Target, a DinB-like domain-containing protein from an Acidobacteriota bacterium: MRTTELLLDELNRVFGGNAWHGPALRNLLDGVSEKQSVARPLPNAHSILELVVHVGTWMDVVARRLAGNVVDSTTVPDWSDVTKRSWRGVIEELERAQSRLCDAVARMSTDDLQSPVPGKQLTKHEEILGVLNHTVYHSGQISLLKKS

Starting binder, a nanobody of 126 residues: QVQLVESGGGSVQAGGSLRLSCAASGNTRLIFTMGWFRQAPGKEREGVAALERNGDGTYYADSVKGRFTVSLDNAKNTVYLQMNSLKPEDTALYYCAAKHVYIFGGKFREEHIKYWGQGTQVTVSA

Co-folded model of the target and the binder:
Amino acid sequence: MRTTELLLDELNRVFGGNAWHGPALRNLLDGVSEKQSVARPLPNAHSILELVVHVGTWMDVVARRLAGNVVDSTTVPDWSDVTKRSWRGVIEELERAQSRLCDAVARMSTDDLQSPVPGKQLTKHEEILGVLNHTVYHSGQISLLKKS
Amino acid sequence: QVQLVESGGGSVQAGGSLRLSCAASGNTRLIFTMGWFRQAPGKEREGVAALERNGDGTYYADSVKGRFTVSLDNAKNTVYLQMNSLKPEDTALYYCAAKHVYIFGGKFREEHIKYWGQGTQVTVSA
């Protein structure tokens, strides 16, 4: 199995199901109400809604970088204002970001993985591992907040 | 990188059955969901049925539940749509569809489809 196919499989698992670590991100969001999504049970931590927007933002950044665009991290709205965002709309944006990320990985050869991300020294392989780990990291935070 | 070829369309009287087939070729390891859309004259294309290749997820439109069954032969990379108890309103051009992601939220949306077949006509006469 090619490395790109393994990465694509893992991206699907951590988002959509059958993840090694536990509940996949999209499955965690099932049963989260809009009221729960905006709650801040830990005042110094982000809400579930903020976390979902944040994860989707970085998935989109990585998809664009894999497609050949230079995306400078300093220009990315790391933690966007969510006061005007709808929960349903944010979930749909997250799903689109996942689909675009998977499309970008699916187009890559194994040789492409060793190429640097445009404008950076990190390889595309490392970038994909980064966004995969980032998704799981924040899924853990969402899982805890969902129980509050 | 992936091609989809449909077969099995045709004409049938109401109450009849048809089975559609869609064979995938190329790098089929990139496909995580396969399924069917349809487009009746003057209507928007709609999802009919789909399943995840190695996952638990399936999708059926409410209008076809209990009448249509989607299935997959992984060895042949072929998805089937068994259509029973056909009605005139099932008349449509049926498209095989595939995507690089699992089914989200129990929905099968056109915006995530990466590969389309050419379509096969199903006509159900009264």

The site is mostly helical. The binder's CDR1 meets the target around Glu5 to Asn12, while CDR3 lies across Asn12 to Gly16 and Glu95 to Ala106. Both chains are numbered sequentially, without an antibody numbering scheme. Every structure and binding outcome here is computed, not measured. Each mutant is built on and compared with the template, the best design so far.

F104I replaces a CDR3 ring that packs against the target's Phe15, Glu95 and Gln98. The change is predicted to be strongly deleterious. The mutant has no reliable pose, so the starting interface may depend on the broad surface of that ring.

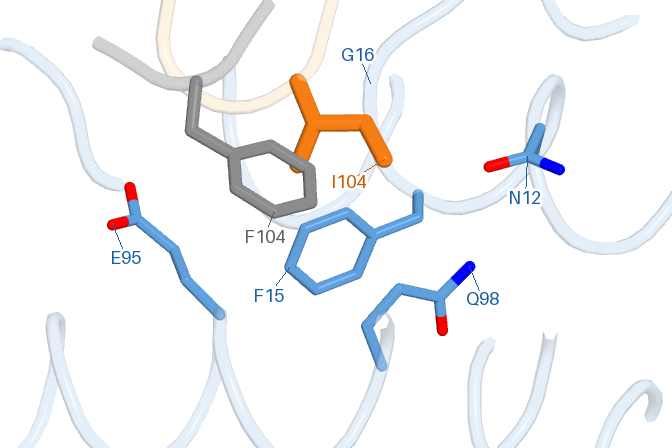
F104I beside target Asn12, Phe15, Gly16, Glu95 and Gln98, with the old side chain gray, the new one orange and target residues blue. Each close-up shows one of several predicted models, with close polar atoms joined by dashes; some don't hold up in repeat predictions, and the text doesn't count them.

F32I and F104N alter the same ring along with binder Phe32, which rests on target Leu8, Asp9 and Asn12. The pair is predicted to be strongly deleterious, and no convincing complex forms. Losing both aromatic side chains may cost too much packing, but their shares cannot be separated.

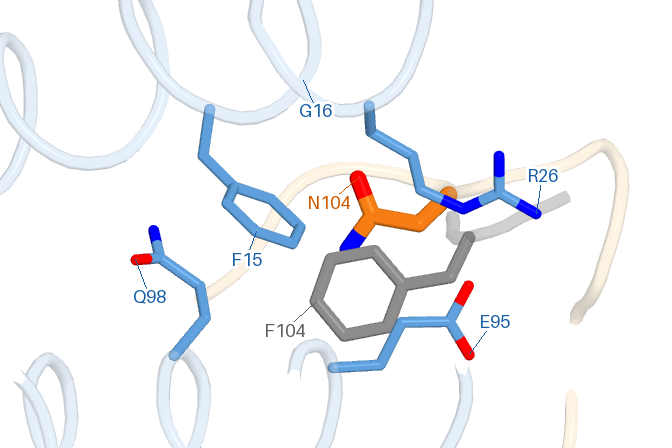
F104N with target Phe15, Gly16, Arg26, Glu95 and Gln98.

H100R and K114D both fall in CDR3. His100 hydrogen-bonds to target Asp103, packs on it and Ala106, and makes a backbone hydrogen bond with Asn12. Binder Lys114 lies against target Asp103, near the like-charged Arg107. Together the changes are predicted to be highly deleterious, leaving the binder's placement uncertain. Arginine may fit poorly, or the new aspartate may repel Asp103.

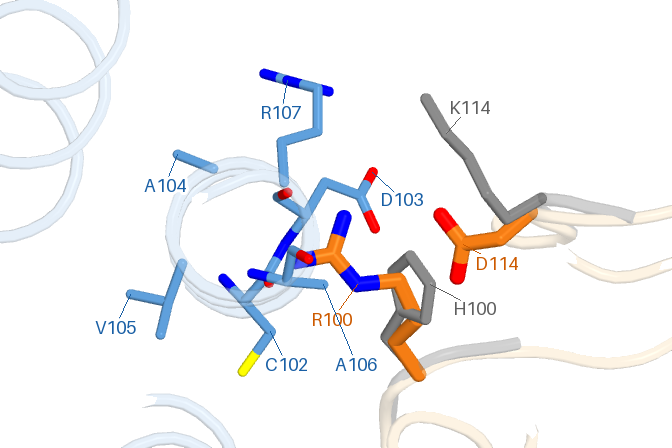
H100R and K114D laid onto the template's pose, with target Cys102 through Arg107.

V101A trims a side chain that touches target Ser99 and Cys102. This is predicted to be deleterious. No dependable pose emerges, possibly because alanine is too small to fill the space against the helix.

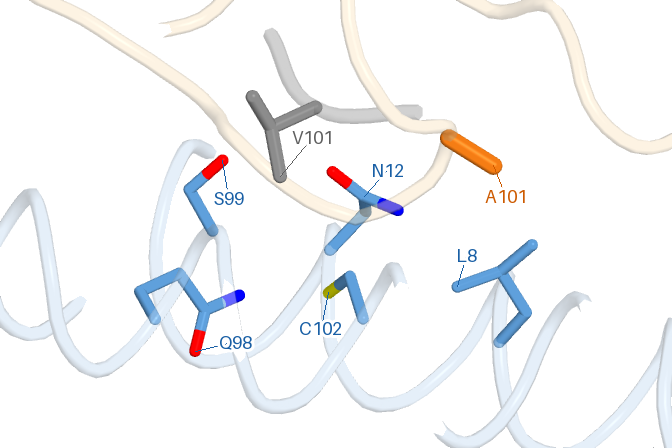
V101A laid onto the template's pose, with target Leu8, Asn12, Gln98, Ser99 and Cys102.

L30F and F104W enlarge binder Leu30, which sits on target Leu8 and Ala106, and binder Phe104, on target Phe15, Glu95 and Gln98. The prediction is strongly deleterious, with no well-defined binding mode. Either larger side chain could be crowding the interface.

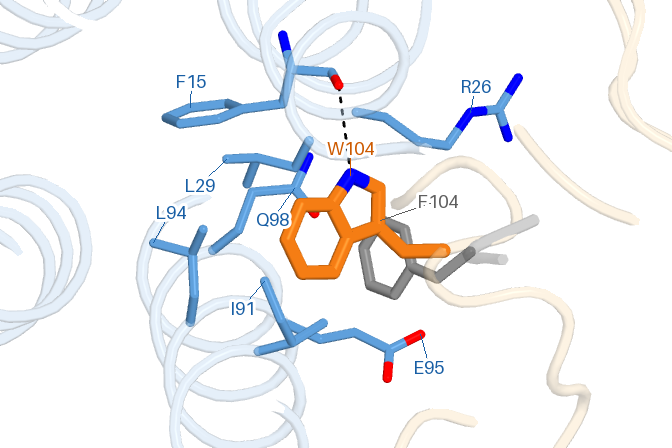
F104W with target Phe15, Arg26, Leu29, Ile91, Leu94, Glu95 and Gln98.

G57Y adds a ring in CDR2, where the glycine has no consistent target contact. The change is predicted to be neutral, and the tyrosine only grazes target Arg26. Binder Leu30, Asp56 and Phe104 gain packing on target Glu5, Gly17 and Ser99, respectively, while the His100 hydrogen bond to target Asp103 and Glu111 packing on target Arg96 disappear. Gains and losses may cancel, and the starting design remains the template.

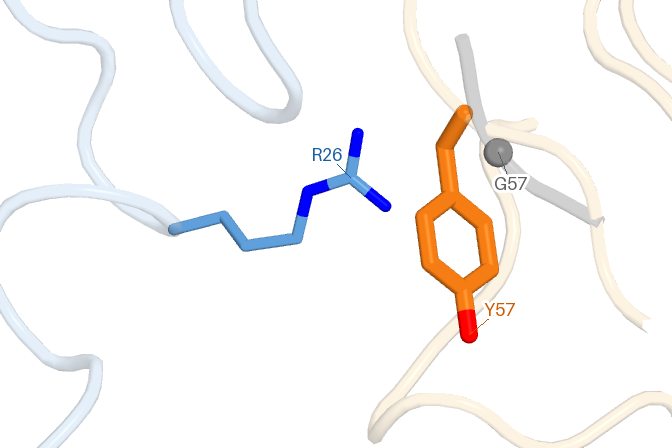
G57Y with target Arg26.

F32Y and H112L modify binder Phe32, on target Leu8, Asp9 and Asn12, and binder His112, which packs on target Arg96 and Ser99 and hydrogen-bonds to the serine. The combination is predicted to be strongly beneficial and becomes the template. Tyr32 packs on Asn12, Leu112 just brushes Ser99, and binder Arg109 moves near the like-charged target Arg96. These contacts do not explain the gain, and neither change can be credited alone.

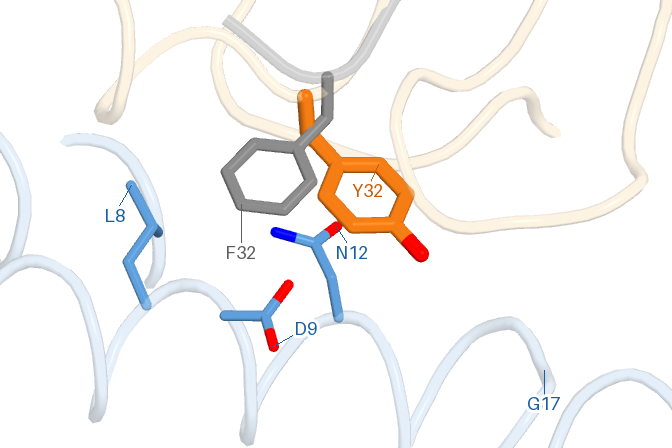
F32Y with target Leu8, Asp9, Asn12 and Gly17.

N54D places a charge in CDR2, where Asn54 makes a backbone hydrogen bond with target Asn18. A strongly deleterious effect is predicted. Asp54 holds no stable contact with the target. Since the two side chains are similar in shape, the charge or the missing amide donor probably unsettles this part of the loop.

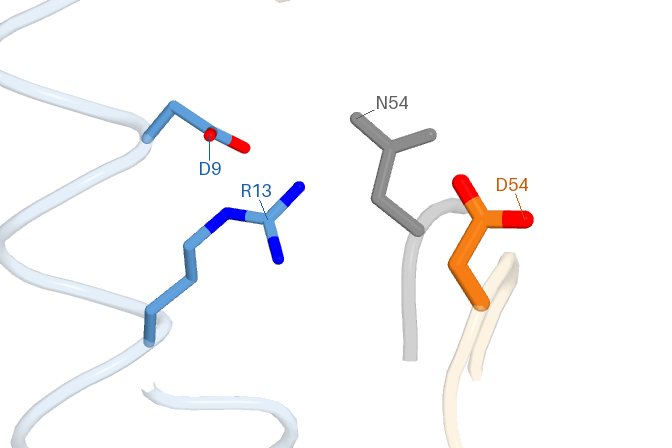
N54D with target Asp9 and Arg13.

F104E exchanges the ring, which in this template packs on target Glu95, for an acid. It is predicted to be highly deleterious, and the mutant cannot be placed with confidence. Lost nonpolar surface and repulsion from Glu95 are both plausible causes.

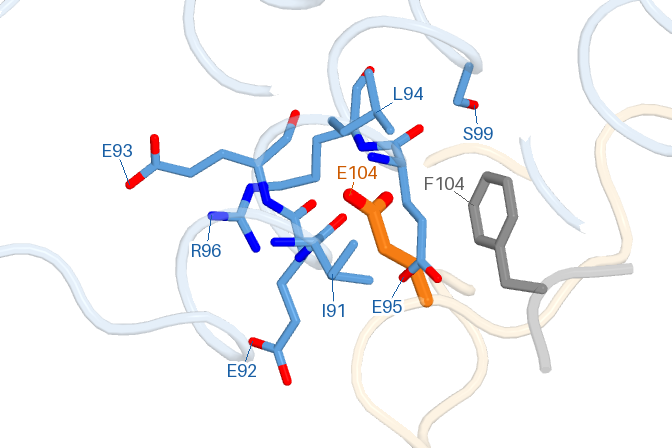
F104E laid onto the template's pose, with target Ile91 through Arg96 and Ser99.

I103Q changes a CDR3 residue that makes a backbone hydrogen bond with target Arg26. This too is predicted to be strongly deleterious, with no reliable pose. Glutamine could in principle make the same bond, so the branched, nonpolar isoleucine may be needed to shape the loop.

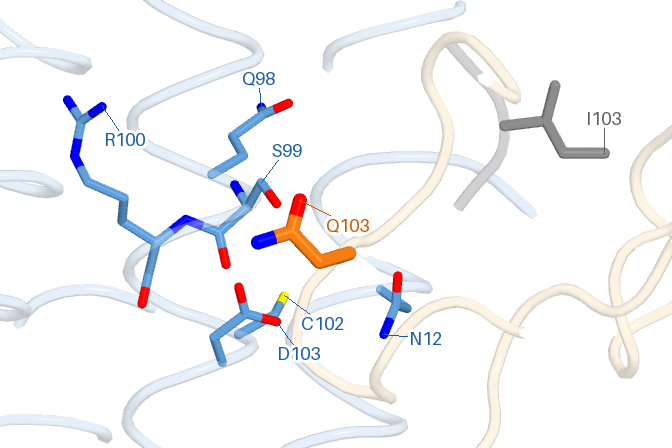
I103Q laid onto the template's pose, with target Asn12, Gln98, Ser99, Arg100, Cys102 and Asp103.

V101T swaps a methyl for a hydroxyl on a side chain touching target Gln98, Ser99 and Cys102. The change is predicted to be beneficial and joins F32Y and H112L in the template. Thr101 packs on Gln98 and Cys102, with no new hydrogen bond evident. Unlike alanine, threonine keeps valine's branched shape, and it may better suit these partly polar surroundings.

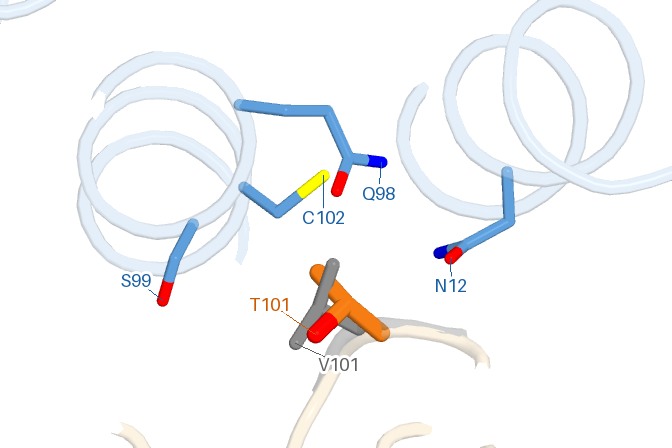
V101T with target Asn12, Gln98, Ser99 and Cys102.

F104Y adds a hydroxyl to the ring, now packed against target Phe15, Arg26, Ile91 and Glu95. The predicted effect is deleterious. Tyr104 keeps the other contacts but loses Phe15, suggesting that this pocket accommodates a polar tip poorly.

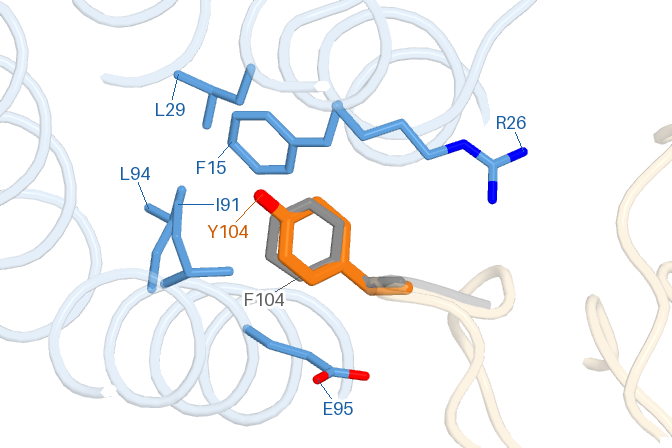
F104Y with target Phe15, Arg26, Leu29, Ile91, Leu94 and Glu95.

L30S shortens the CDR1 leucine resting on target Ala106. It is predicted to be deleterious. Ser30 makes only glancing contact with target Leu8 and Ala106. Binder Thr101 gains packing on target Ser99, but hydrogen bonds from binder Asn27 to target Glu5 and from His100 to target Asp103 are lost. Leucine's bulk probably steadies this end of the interface.

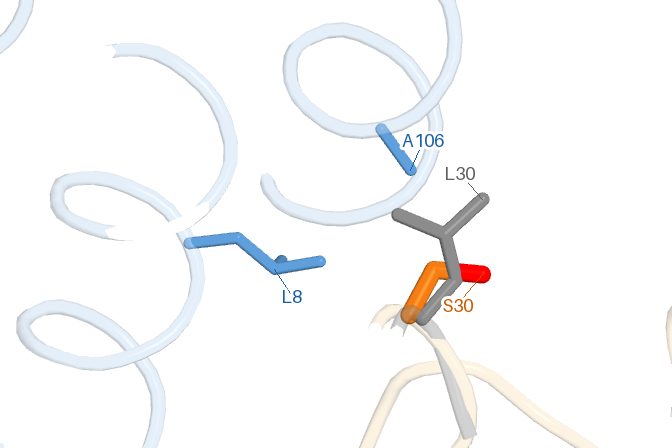
L30S with target Leu8 and Ala106.

H100V removes the imidazole that hydrogen-bonds to target Asp103 and packs on it and Ala106. The mutant is predicted to be strongly deleterious. Val100 keeps the backbone bond with target Asn12 and packs on Cys102, Asp103 and Ala106, but cannot hydrogen-bond to the aspartate. Binder Arg109 also loses its packing on target Glu92. The missing bond may be only part of the cause, since the G57Y mutant loses it without a net penalty.

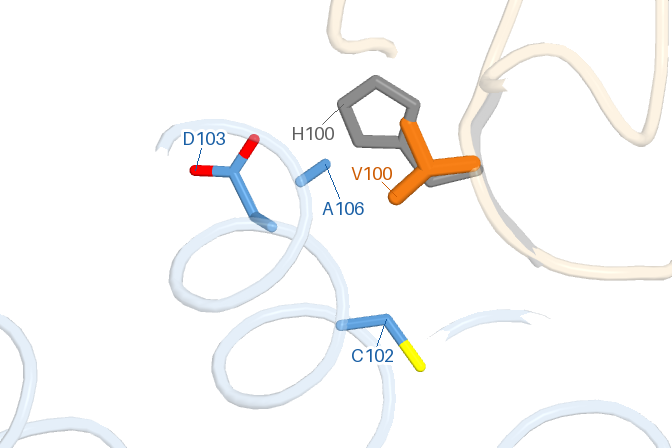
H100V with target Cys102, Asp103 and Ala106.

F104I is now made on the current template, where the ring touches target Phe15, Arg26, Ile91 and Glu95. Here it is predicted to be neutral, and the template stands. Ile104 loses Ile91, keeps the other packing and adds a backbone hydrogen bond with Glu95. The contrast with the same change in the starting design suggests that the intervening changes make the ring less essential.

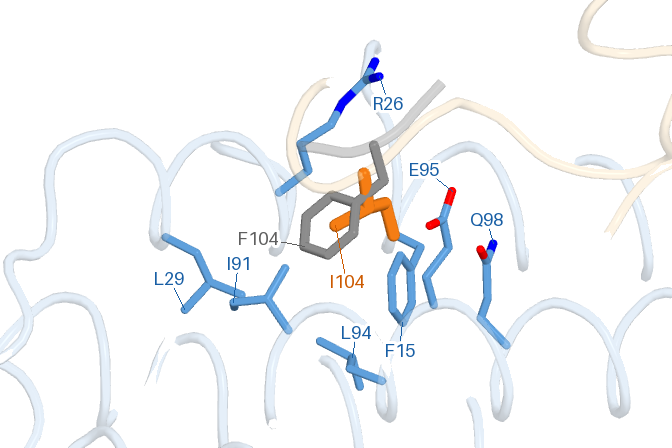
F104I with target Phe15, Arg26, Leu29, Ile91, Leu94, Glu95 and Gln98.

The best design carries F32Y, V101T and H112L. It is predicted to be a large improvement on the start, with moderate confidence in its interface. In this complex, binder Tyr32 packs on target Leu8 and Asn12 and hydrogen-bonds to the side chain and backbone of Asp9. Binder Leu112 rests on target Glu95.

Its sequence: QVQLVESGGGSVQAGGSLRLSCAASGNTRLIYTMGWFRQAPGKEREGVAALERNGDGTYYADSVKGRFTVSLDNAKNTVYLQMNSLKPEDTALYYCAAKHTYIFGGKFREELIKYWGQGTQVTVSA

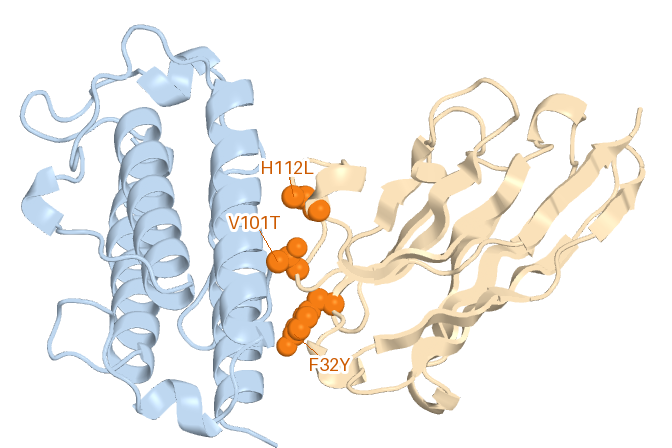
The whole final complex, with the target pale blue, the binder pale orange and side chains that differ from the start as orange spheres.

For this target, the predictions favor a CDR3 with histidine at 100 facing target Asp103, a small branched residue at 101, preferably threonine, and isoleucine at 103. Position 104 suits a nonpolar side chain against target Phe15 and Glu95, with phenylalanine the safer choice and isoleucine tolerated only in the improved background. Outside CDR3, they favor leucine at 30 and asparagine at 54, while Tyr32 and Leu112 are supported only as a pair. The modelled interface also uses backbone hydrogen bonds between binder Tyr102 and target Asn12, and salt bridges from binder Glu52 to target Arg26, Arg109 to target Glu92 and Glu95, and Glu111 to target Arg96, though these binder residues are never varied. The predictions argue against acids at 54 or 104, tyrosine at 104, glutamine at 103, valine at 100, and shrinking the side chains at 30 or 101.